Side-chain changes in a minibinder against the toxin YafQ

The site on YafQ, a bacterial mRNA interferase toxin, poses a mixed chemical problem. Leucines and aromatic rings lie across its helices and strands, interspersed with acidic and basic side chains. A binder has to cover the nonpolar surface while leaving each charged group access to water or a suitable partner. The binder here is a helical protein of 93 residues.

Target sequence: MRTIEYSTRFKKDYKRESKGQYRKTLDADLEAVLSLLLSDTPLPTKYKDHILIGNWGNYRECHIKPDLLLIYQLPDENTLSLARLGSHSELFS

Starting binder sequence: LSKFFKRVTVILIRFLFKFMREYENDNEEVIIRALIRAASIFLKIAYKENKEYEKKGIDEVSEEEVKELSELYAKILSEVYAEELEEEKKKNK

Co-folded model of the target and the binder:
């Protein structure tokens, strides 16, 4: 199992989303994905997990919901690093 | 015991969510991040040891093992807290 880390920006993103439109389901959906990542279990296809390009090189993105994205990194075999959480427009506009 | 570690992983994730919602103080944030990291490191070690216990058919943890695990966690927490404190000093200057 990996150690979990998060950025100050991820903390702010999480607080925003926990008060937003997904507030009732966010924790359950995010917990399901984090449990898989922490145990090195491949994410099911529905999460559309993939590597990002450009300025986000070596980061990964998956879809907690169709328009709720988790950006994260696996910097080594022992670490899960949480970078961002939000909609496409929130993270890429 | 695999069920045990999955359950503890969920507890740690939910603790992280509660922490991110509720703690704004930088000093409290340092110790809470250290607690979360220390718990993750501790679980990784305990999972390795649990695999050895499964091979031997050991299903329960003795009082001596509880004491040893508690001492291990305290040691990990002390080391992680020192690291988090040093990193926080670099940010706050």
């Amino acid at each position: 199992m990996r150690t979990i880390e998060y950025s100050t920006r991820f903390k702010k993103d999480y607080k925003r989303e926990s008060k937003g439109q997904y507030r009732k389901t966010l924790d359950a959906d995010l917990e399901a994905v984090l449990s898989l990542l922490l145990s090195d279990t491949p994410l099911p296809t529905k999460y559309k997990d993939h590597i990002l390009i450009g300025n986000w090189g070596n980061y990964r993105e998956c879809h907690i919901k169709p328009d709720l994205l988790l950006i994260y990194q696996l910097p080594d075999e022992n670490t899960l690093s949480l970078a961002r959480l939000g909609s496409h427009s929130e993270l890429f506009s | 015991l695999s069920k045990f570690f999955k359950r503890v992983t969920v507890i740690l994730i939910r603790f992280l969510f509660k922490f991110m919602r509720e703690y704004e103080n930088d000093n409290e944030e340092v110790i809470i991040r250290a607690l979360i990291r220390a718990a993750s490191i501790f679980l990784k070690i305990a999972y390795k040891e649990n695999k050895e216990y499964e091979k031997k058919g050991i299903d329960e943890v003795s009082e001596e093992e509880v004491k040893e695990l508690s001492e291990l966690y305290a040691k990990i927490l002390s080391e992680v807290y020192a690291e988090e404190l040093e990193e926080e000093k670099k940010k706050n200057k």

Every structure and outcome below comes from computation, and none is a laboratory measurement.

At the start, most contacts come from the binder's first helix, which lays I13, L16, F17 and M20 against the target and pairs R14 and R21 with target E31 and D27. The second helix meets target M1, T3 and N78. Each variant makes one change to the running best, initially this starting design, and is compared with it.

Changing F to H at position 17 sharply decreases the binder's predicted affinity. From the first helix, the phenylalanine lies against target Y14, D27, L30, E31 and L34. With histidine, the binder cannot be placed reliably on the target, so its new contacts are unknown. A smaller, more polar ring probably suits this patch poorly, since burying its nitrogens is costly without hydrogen-bond partners. F17 stays.

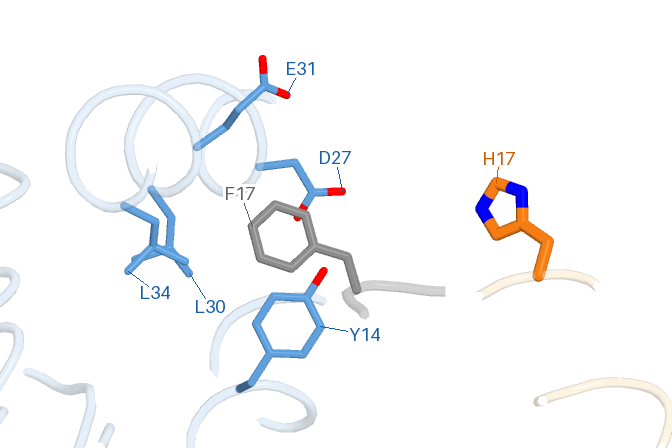
F to H at binder position 17, laid onto the earlier design's pose, with the old side chain in gray, the new one in orange and target Y14, D27, L30, E31 and L34 in blue. Only one of the repeated predictions is pictured each time, with dashes for its possible hydrogen bonds; the description keeps to bonds found in a majority of the models.

The variant with I to R at position 36 is expected to bind far more strongly than the running best. The isoleucine, on the second helix, only grazes target I4. Arginine rests against target I4 and E5, hydrogen-bonds to T3 and T79, and forms a salt bridge with E5. Its length and charged tip seem well matched to these strands, which offer two hydroxyls and a carboxylate that isoleucine cannot bond with. This variant becomes the running best.

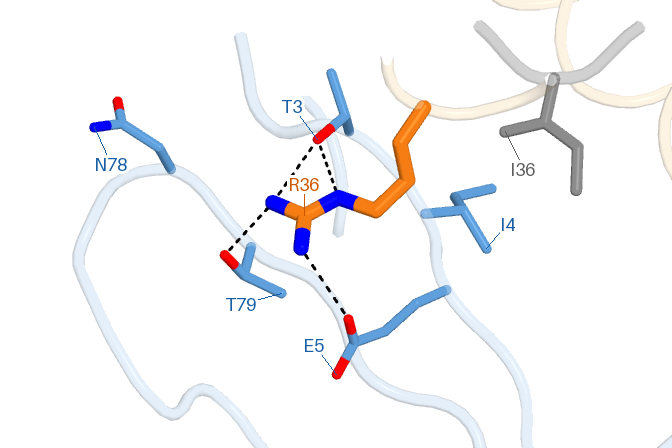
I to R at binder position 36, with the old binder laid onto the new pose, beside target T3, I4, E5, N78 and T79.

With L to M at position 1, the modelled binder appears to hold the target about as tightly. Either side chain sits against target S39 from the binder's terminal loop. Exchanging one flexible nonpolar residue for another adds no new partner, and L1 is kept.

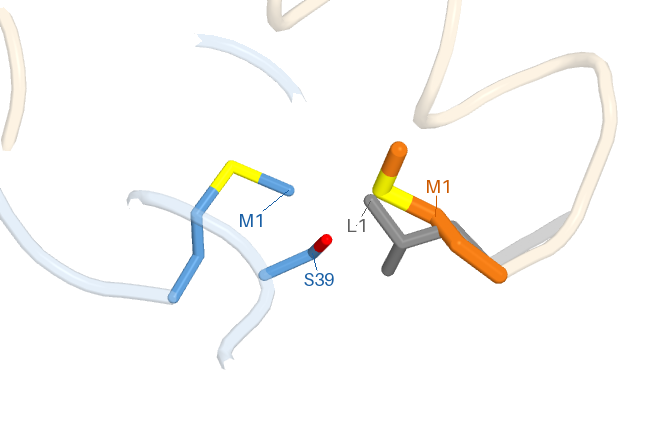
L to M at binder position 1, near target M1 and S39.

Introducing R to K at position 21 leaves predicted affinity essentially unchanged. On the first helix, arginine leans on target Y14, hydrogen-bonds to it and forms a salt bridge with target D27. Lysine loses the hydrogen bond but preserves the other interactions, which suggests that a long, positive side chain is sufficient here. The running best retains R21.

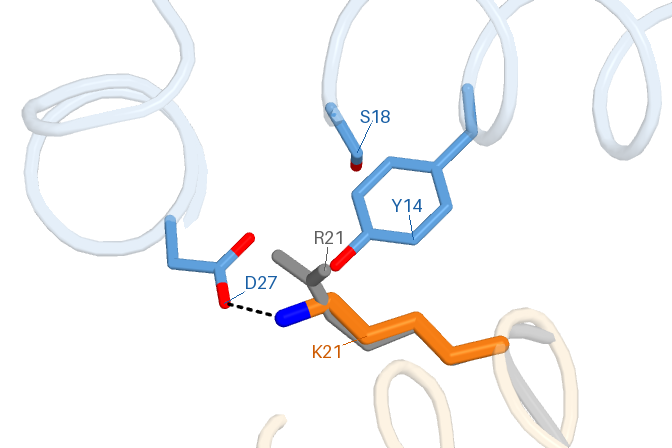
R to K at binder position 21, with target Y14, S18 and D27.

The M to I variant at position 20 is predicted to bind on par with the running best. Both residues fit against target Y6, F10, K11 and Y14 from the first helix. Elsewhere, binder R36 trades its packing against target E5 for packing against T79. The largely aromatic patch around position 20 seems to accept a branched hydrophobic side chain as readily as an unbranched one. M20 remains.

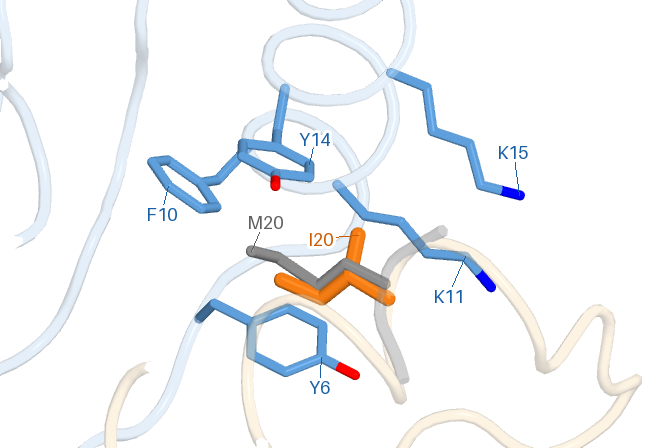
M to I at binder position 20, among target Y6, F10, K11, Y14 and K15.

With E to D at position 24, the binder appears just as tightly bound in the prediction. This residue lies in the loop after the first helix and forms a salt bridge with target K15. Aspartate is one methylene shorter but still makes that bridge, which may explain the tie. E24 is kept.

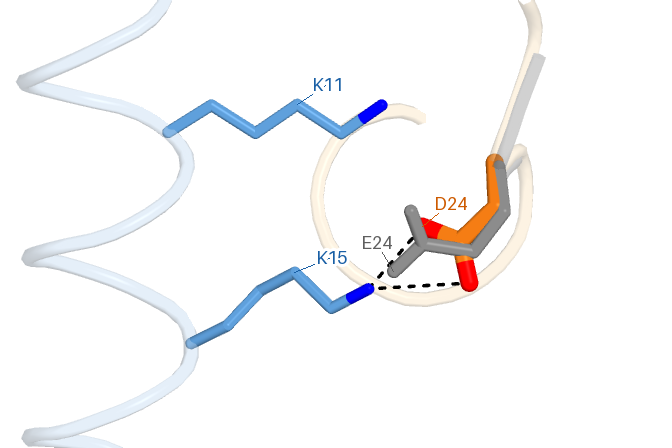
E to D at binder position 24, with target K11 and K15.

Changing Y to V at position 47 leaves computed affinity about where it was. In the running best, this second-helix tyrosine hydrogen-bonds to the backbone of target M1, whereas valine has no lasting contact with the target. A bond to a chain end, which is often mobile and well hydrated, may be worth little. Y47 stays.

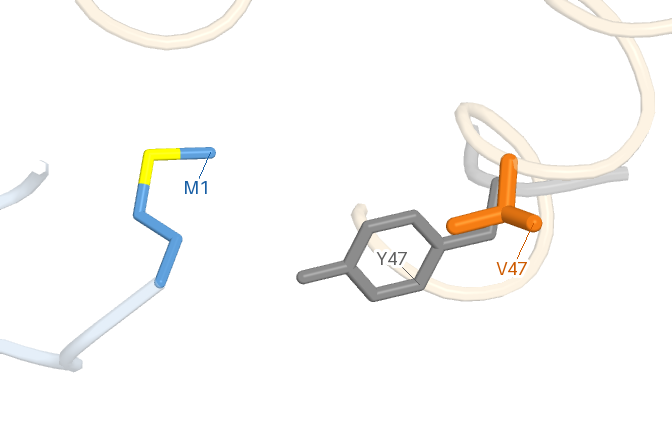
Y to V at binder position 47, near target M1.

The E to R variant at position 24 is expected to match the running best in binding strength. Reversing the charge removes the salt bridge to target K15, and arginine only brushes target K11. Meanwhile, binder E28 gains contact with target T8. Either the new contact compensates or the loop's bridge contributes little, and this variant cannot separate the two. The change is not carried forward.

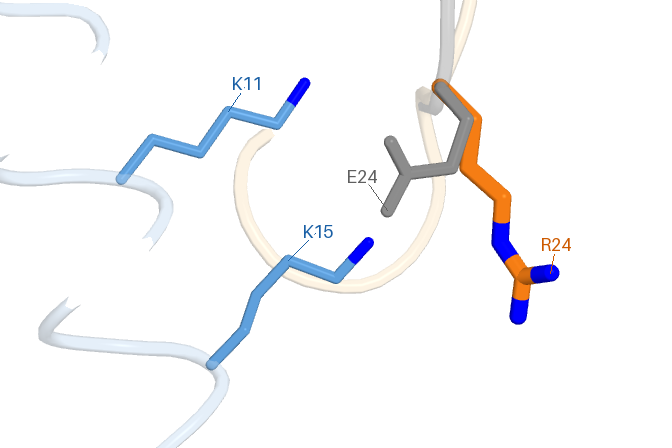
E to R at binder position 24, with target K11 and K15.

With L to F at position 12, the binder is predicted to bind far less tightly. The first-helix leucine has no persistent target contact. Phenylalanine reaches target M1, but binder L1 loses target S39, and binder R36 loses both its hydrogen bond to target T3 and its packing against I4. The bulkier ring may shift how the helices sit, gaining a local contact at the expense of more useful ones elsewhere. L12 is retained.

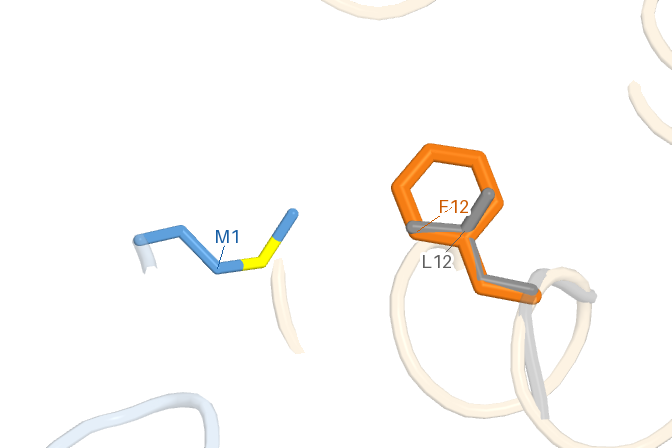
L to F at binder position 12, beside target M1.

Introducing F to V at position 17 decreases predicted affinity. Valine still touches target D27 but no longer reaches Y14, L30, E31 or L34, and binder R21 stops resting against target Y14. Valine is nonpolar yet small, while histidine is aromatic yet polar, so together they suggest that this position needs both size and hydrophobicity. F17 stays in place.

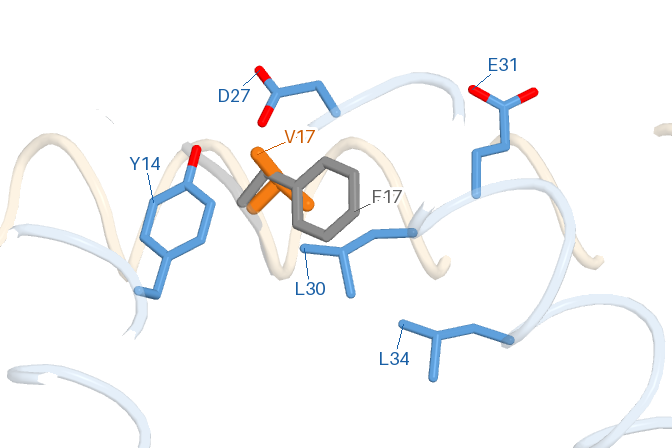
F to V at binder position 17, with target Y14, D27, L30, E31 and L34.

The M to E variant at position 20 is expected to show much weaker binding than the running best. Methionine fills the space by target Y6, F10, K11 and Y14, while the glutamate variant yields no trustworthy arrangement of the complex. Since isoleucine is tolerated, the likely problem is the cost of stripping water from a carboxylate among aromatic rings, even with a lysine nearby. M20 is kept.

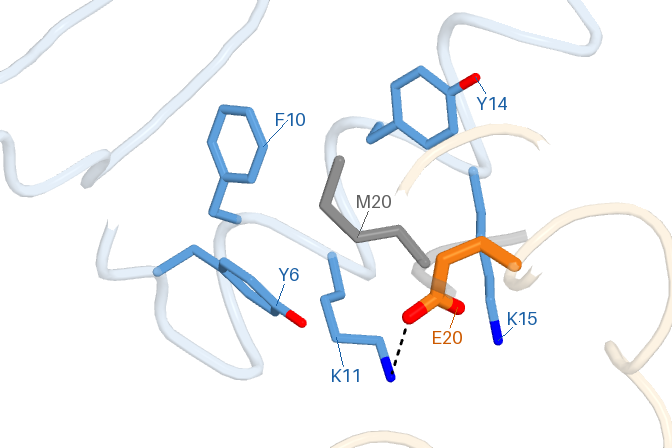
M to E at binder position 20, among target Y6, F10, K11, Y14 and K15.

With F to M at position 5, the modelled binder appears to bind more tightly. This first-helix phenylalanine touches target M1 in the starting design but has no stable target contact in the running best. Methionine makes glancing contact with target M1, and binder T9 regains its packing there. A more flexible side chain may let the helix settle against the target's terminus, though these small differences explain the gain only in part. M5 joins R36 in the running best.

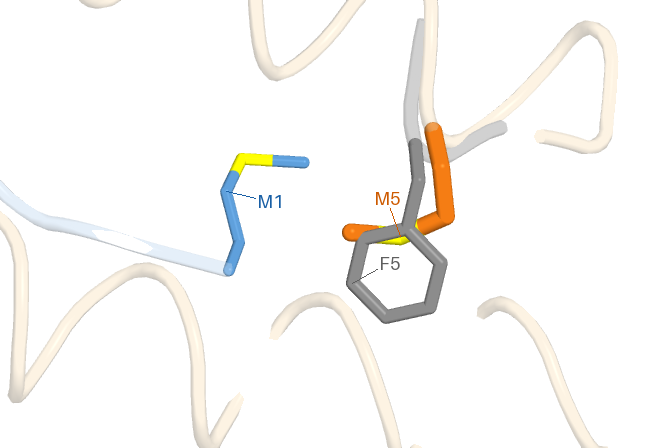
F to M at binder position 5, near target M1.

Changing S to N at position 40 makes no clear difference to predicted affinity. In the running best, this second-helix serine only skims target T3, and asparagine does the same. The larger polar group finds no additional partner, and S40 remains.

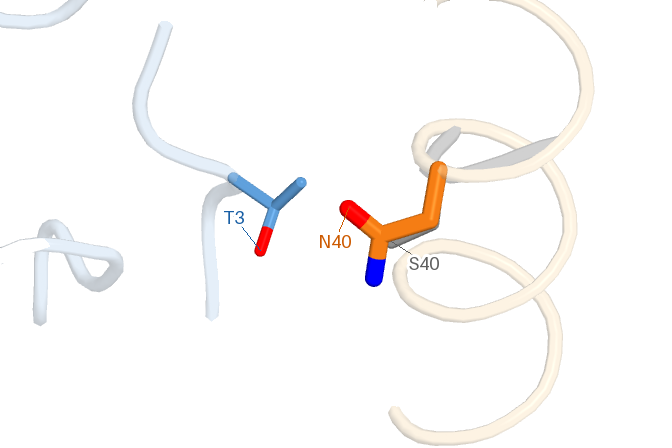
S to N at binder position 40, beside target T3.

The Y to V variant at position 23 is predicted to bind more strongly than the running best. Both residues hydrogen-bond to target K11 through the binder's backbone, an interaction that needs no particular side chain. The difference appears next door, where binder E24 gains a salt bridge with K11. Valine may favor a loop shape that fits the target better, though the tolerance for arginine at position 24 cautions against crediting the bridge alone. V23 is carried forward.

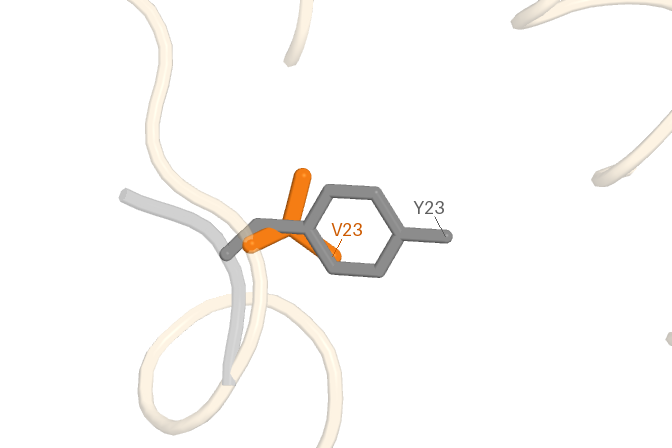
Y to V at binder position 23, with no target residue close enough to be drawn.

With R to N at position 36, the binder appears less tightly bound in the prediction. Asparagine hydrogen-bonds to the backbone of target I4, but gives up arginine's packing there, its hydrogen bonds to T3 and T79, and its salt bridge with E5. Polarity alone seems insufficient: like isoleucine, asparagine lacks the reach and positive charge to engage that group of residues. R36 stays.

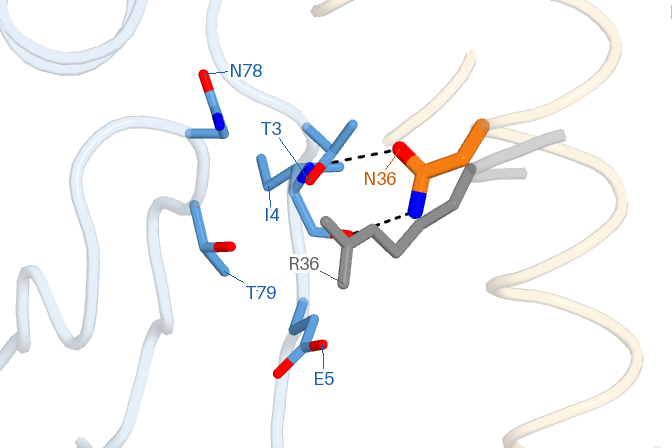
R to N at binder position 36, with target T3, I4, E5, N78 and T79.

Introducing F to Y at position 15 leaves computed affinity about the same. Neither ring makes sustained contact with the target from this first-helix position, so the added hydroxyl presumably has little bearing on the interface. F15 is retained.

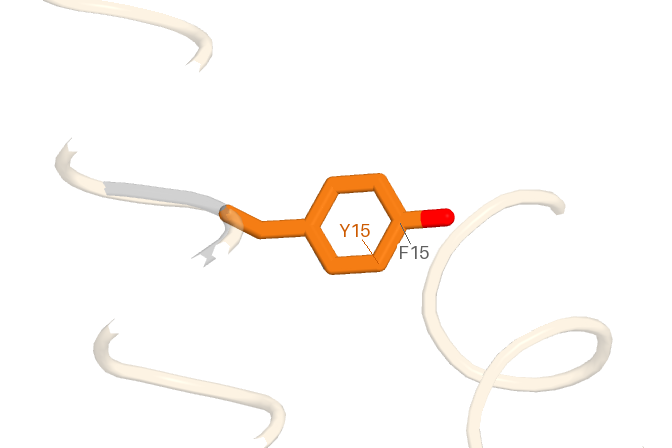
F to Y at binder position 15, with no target residue near enough to be shown.

The best design overall carries F to M at position 5, Y to V at position 23 and I to R at position 36. Its predicted binding is far better than that of the starting design, and its interface is modelled with confidence.

Final binder sequence: LSKFMKRVTVILIRFLFKFMREVENDNEEVIIRALRRAASIFLKIAYKENKEYEKKGIDEVSEEEVKELSELYAKILSEVYAEELEEEKKKNK

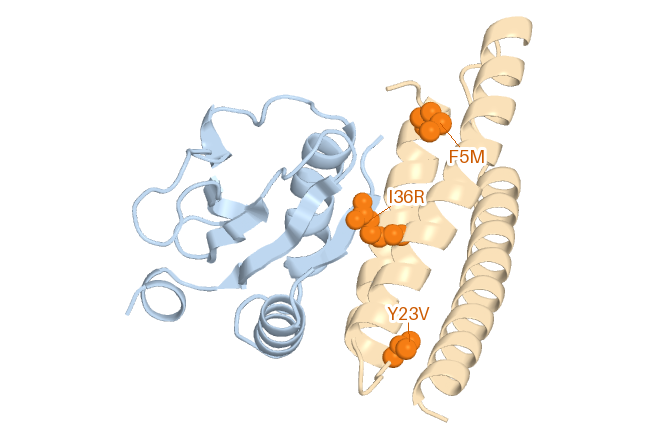
The whole final complex, with the target in pale blue, the binder in pale orange and the side chains that differ from the start as orange spheres.

For this site on YafQ, the predictions favor a hydrophobic helix face flanked by well-placed charges. Binder position 17 does best with a large nonpolar ring against target Y14, L30 and L34. Position 20 calls for a hydrophobic side chain, either methionine or isoleucine, against target Y6, F10 and Y14. Position 36 favors arginine, which spans target T3, E5 and T79. Binder I13 and L16 extend the nonpolar face, and R14, E28 and I32 add contacts in the final model, but no variant tests them.

Around that core, the predictions accept either arginine or lysine at binder position 21, opposite target D27. They prefer methionine at 5 and valine at 23 to the original aromatic residues, possibly through effects on neighboring contacts, and are indifferent to the changes tried at 1, 15, 24, 40 and 47. They argue against a small or polar residue at 17, a negative charge at 20, a shorter neutral side chain at 36, and aromatic bulk at 12, where a new contact comes with losses elsewhere in the interface.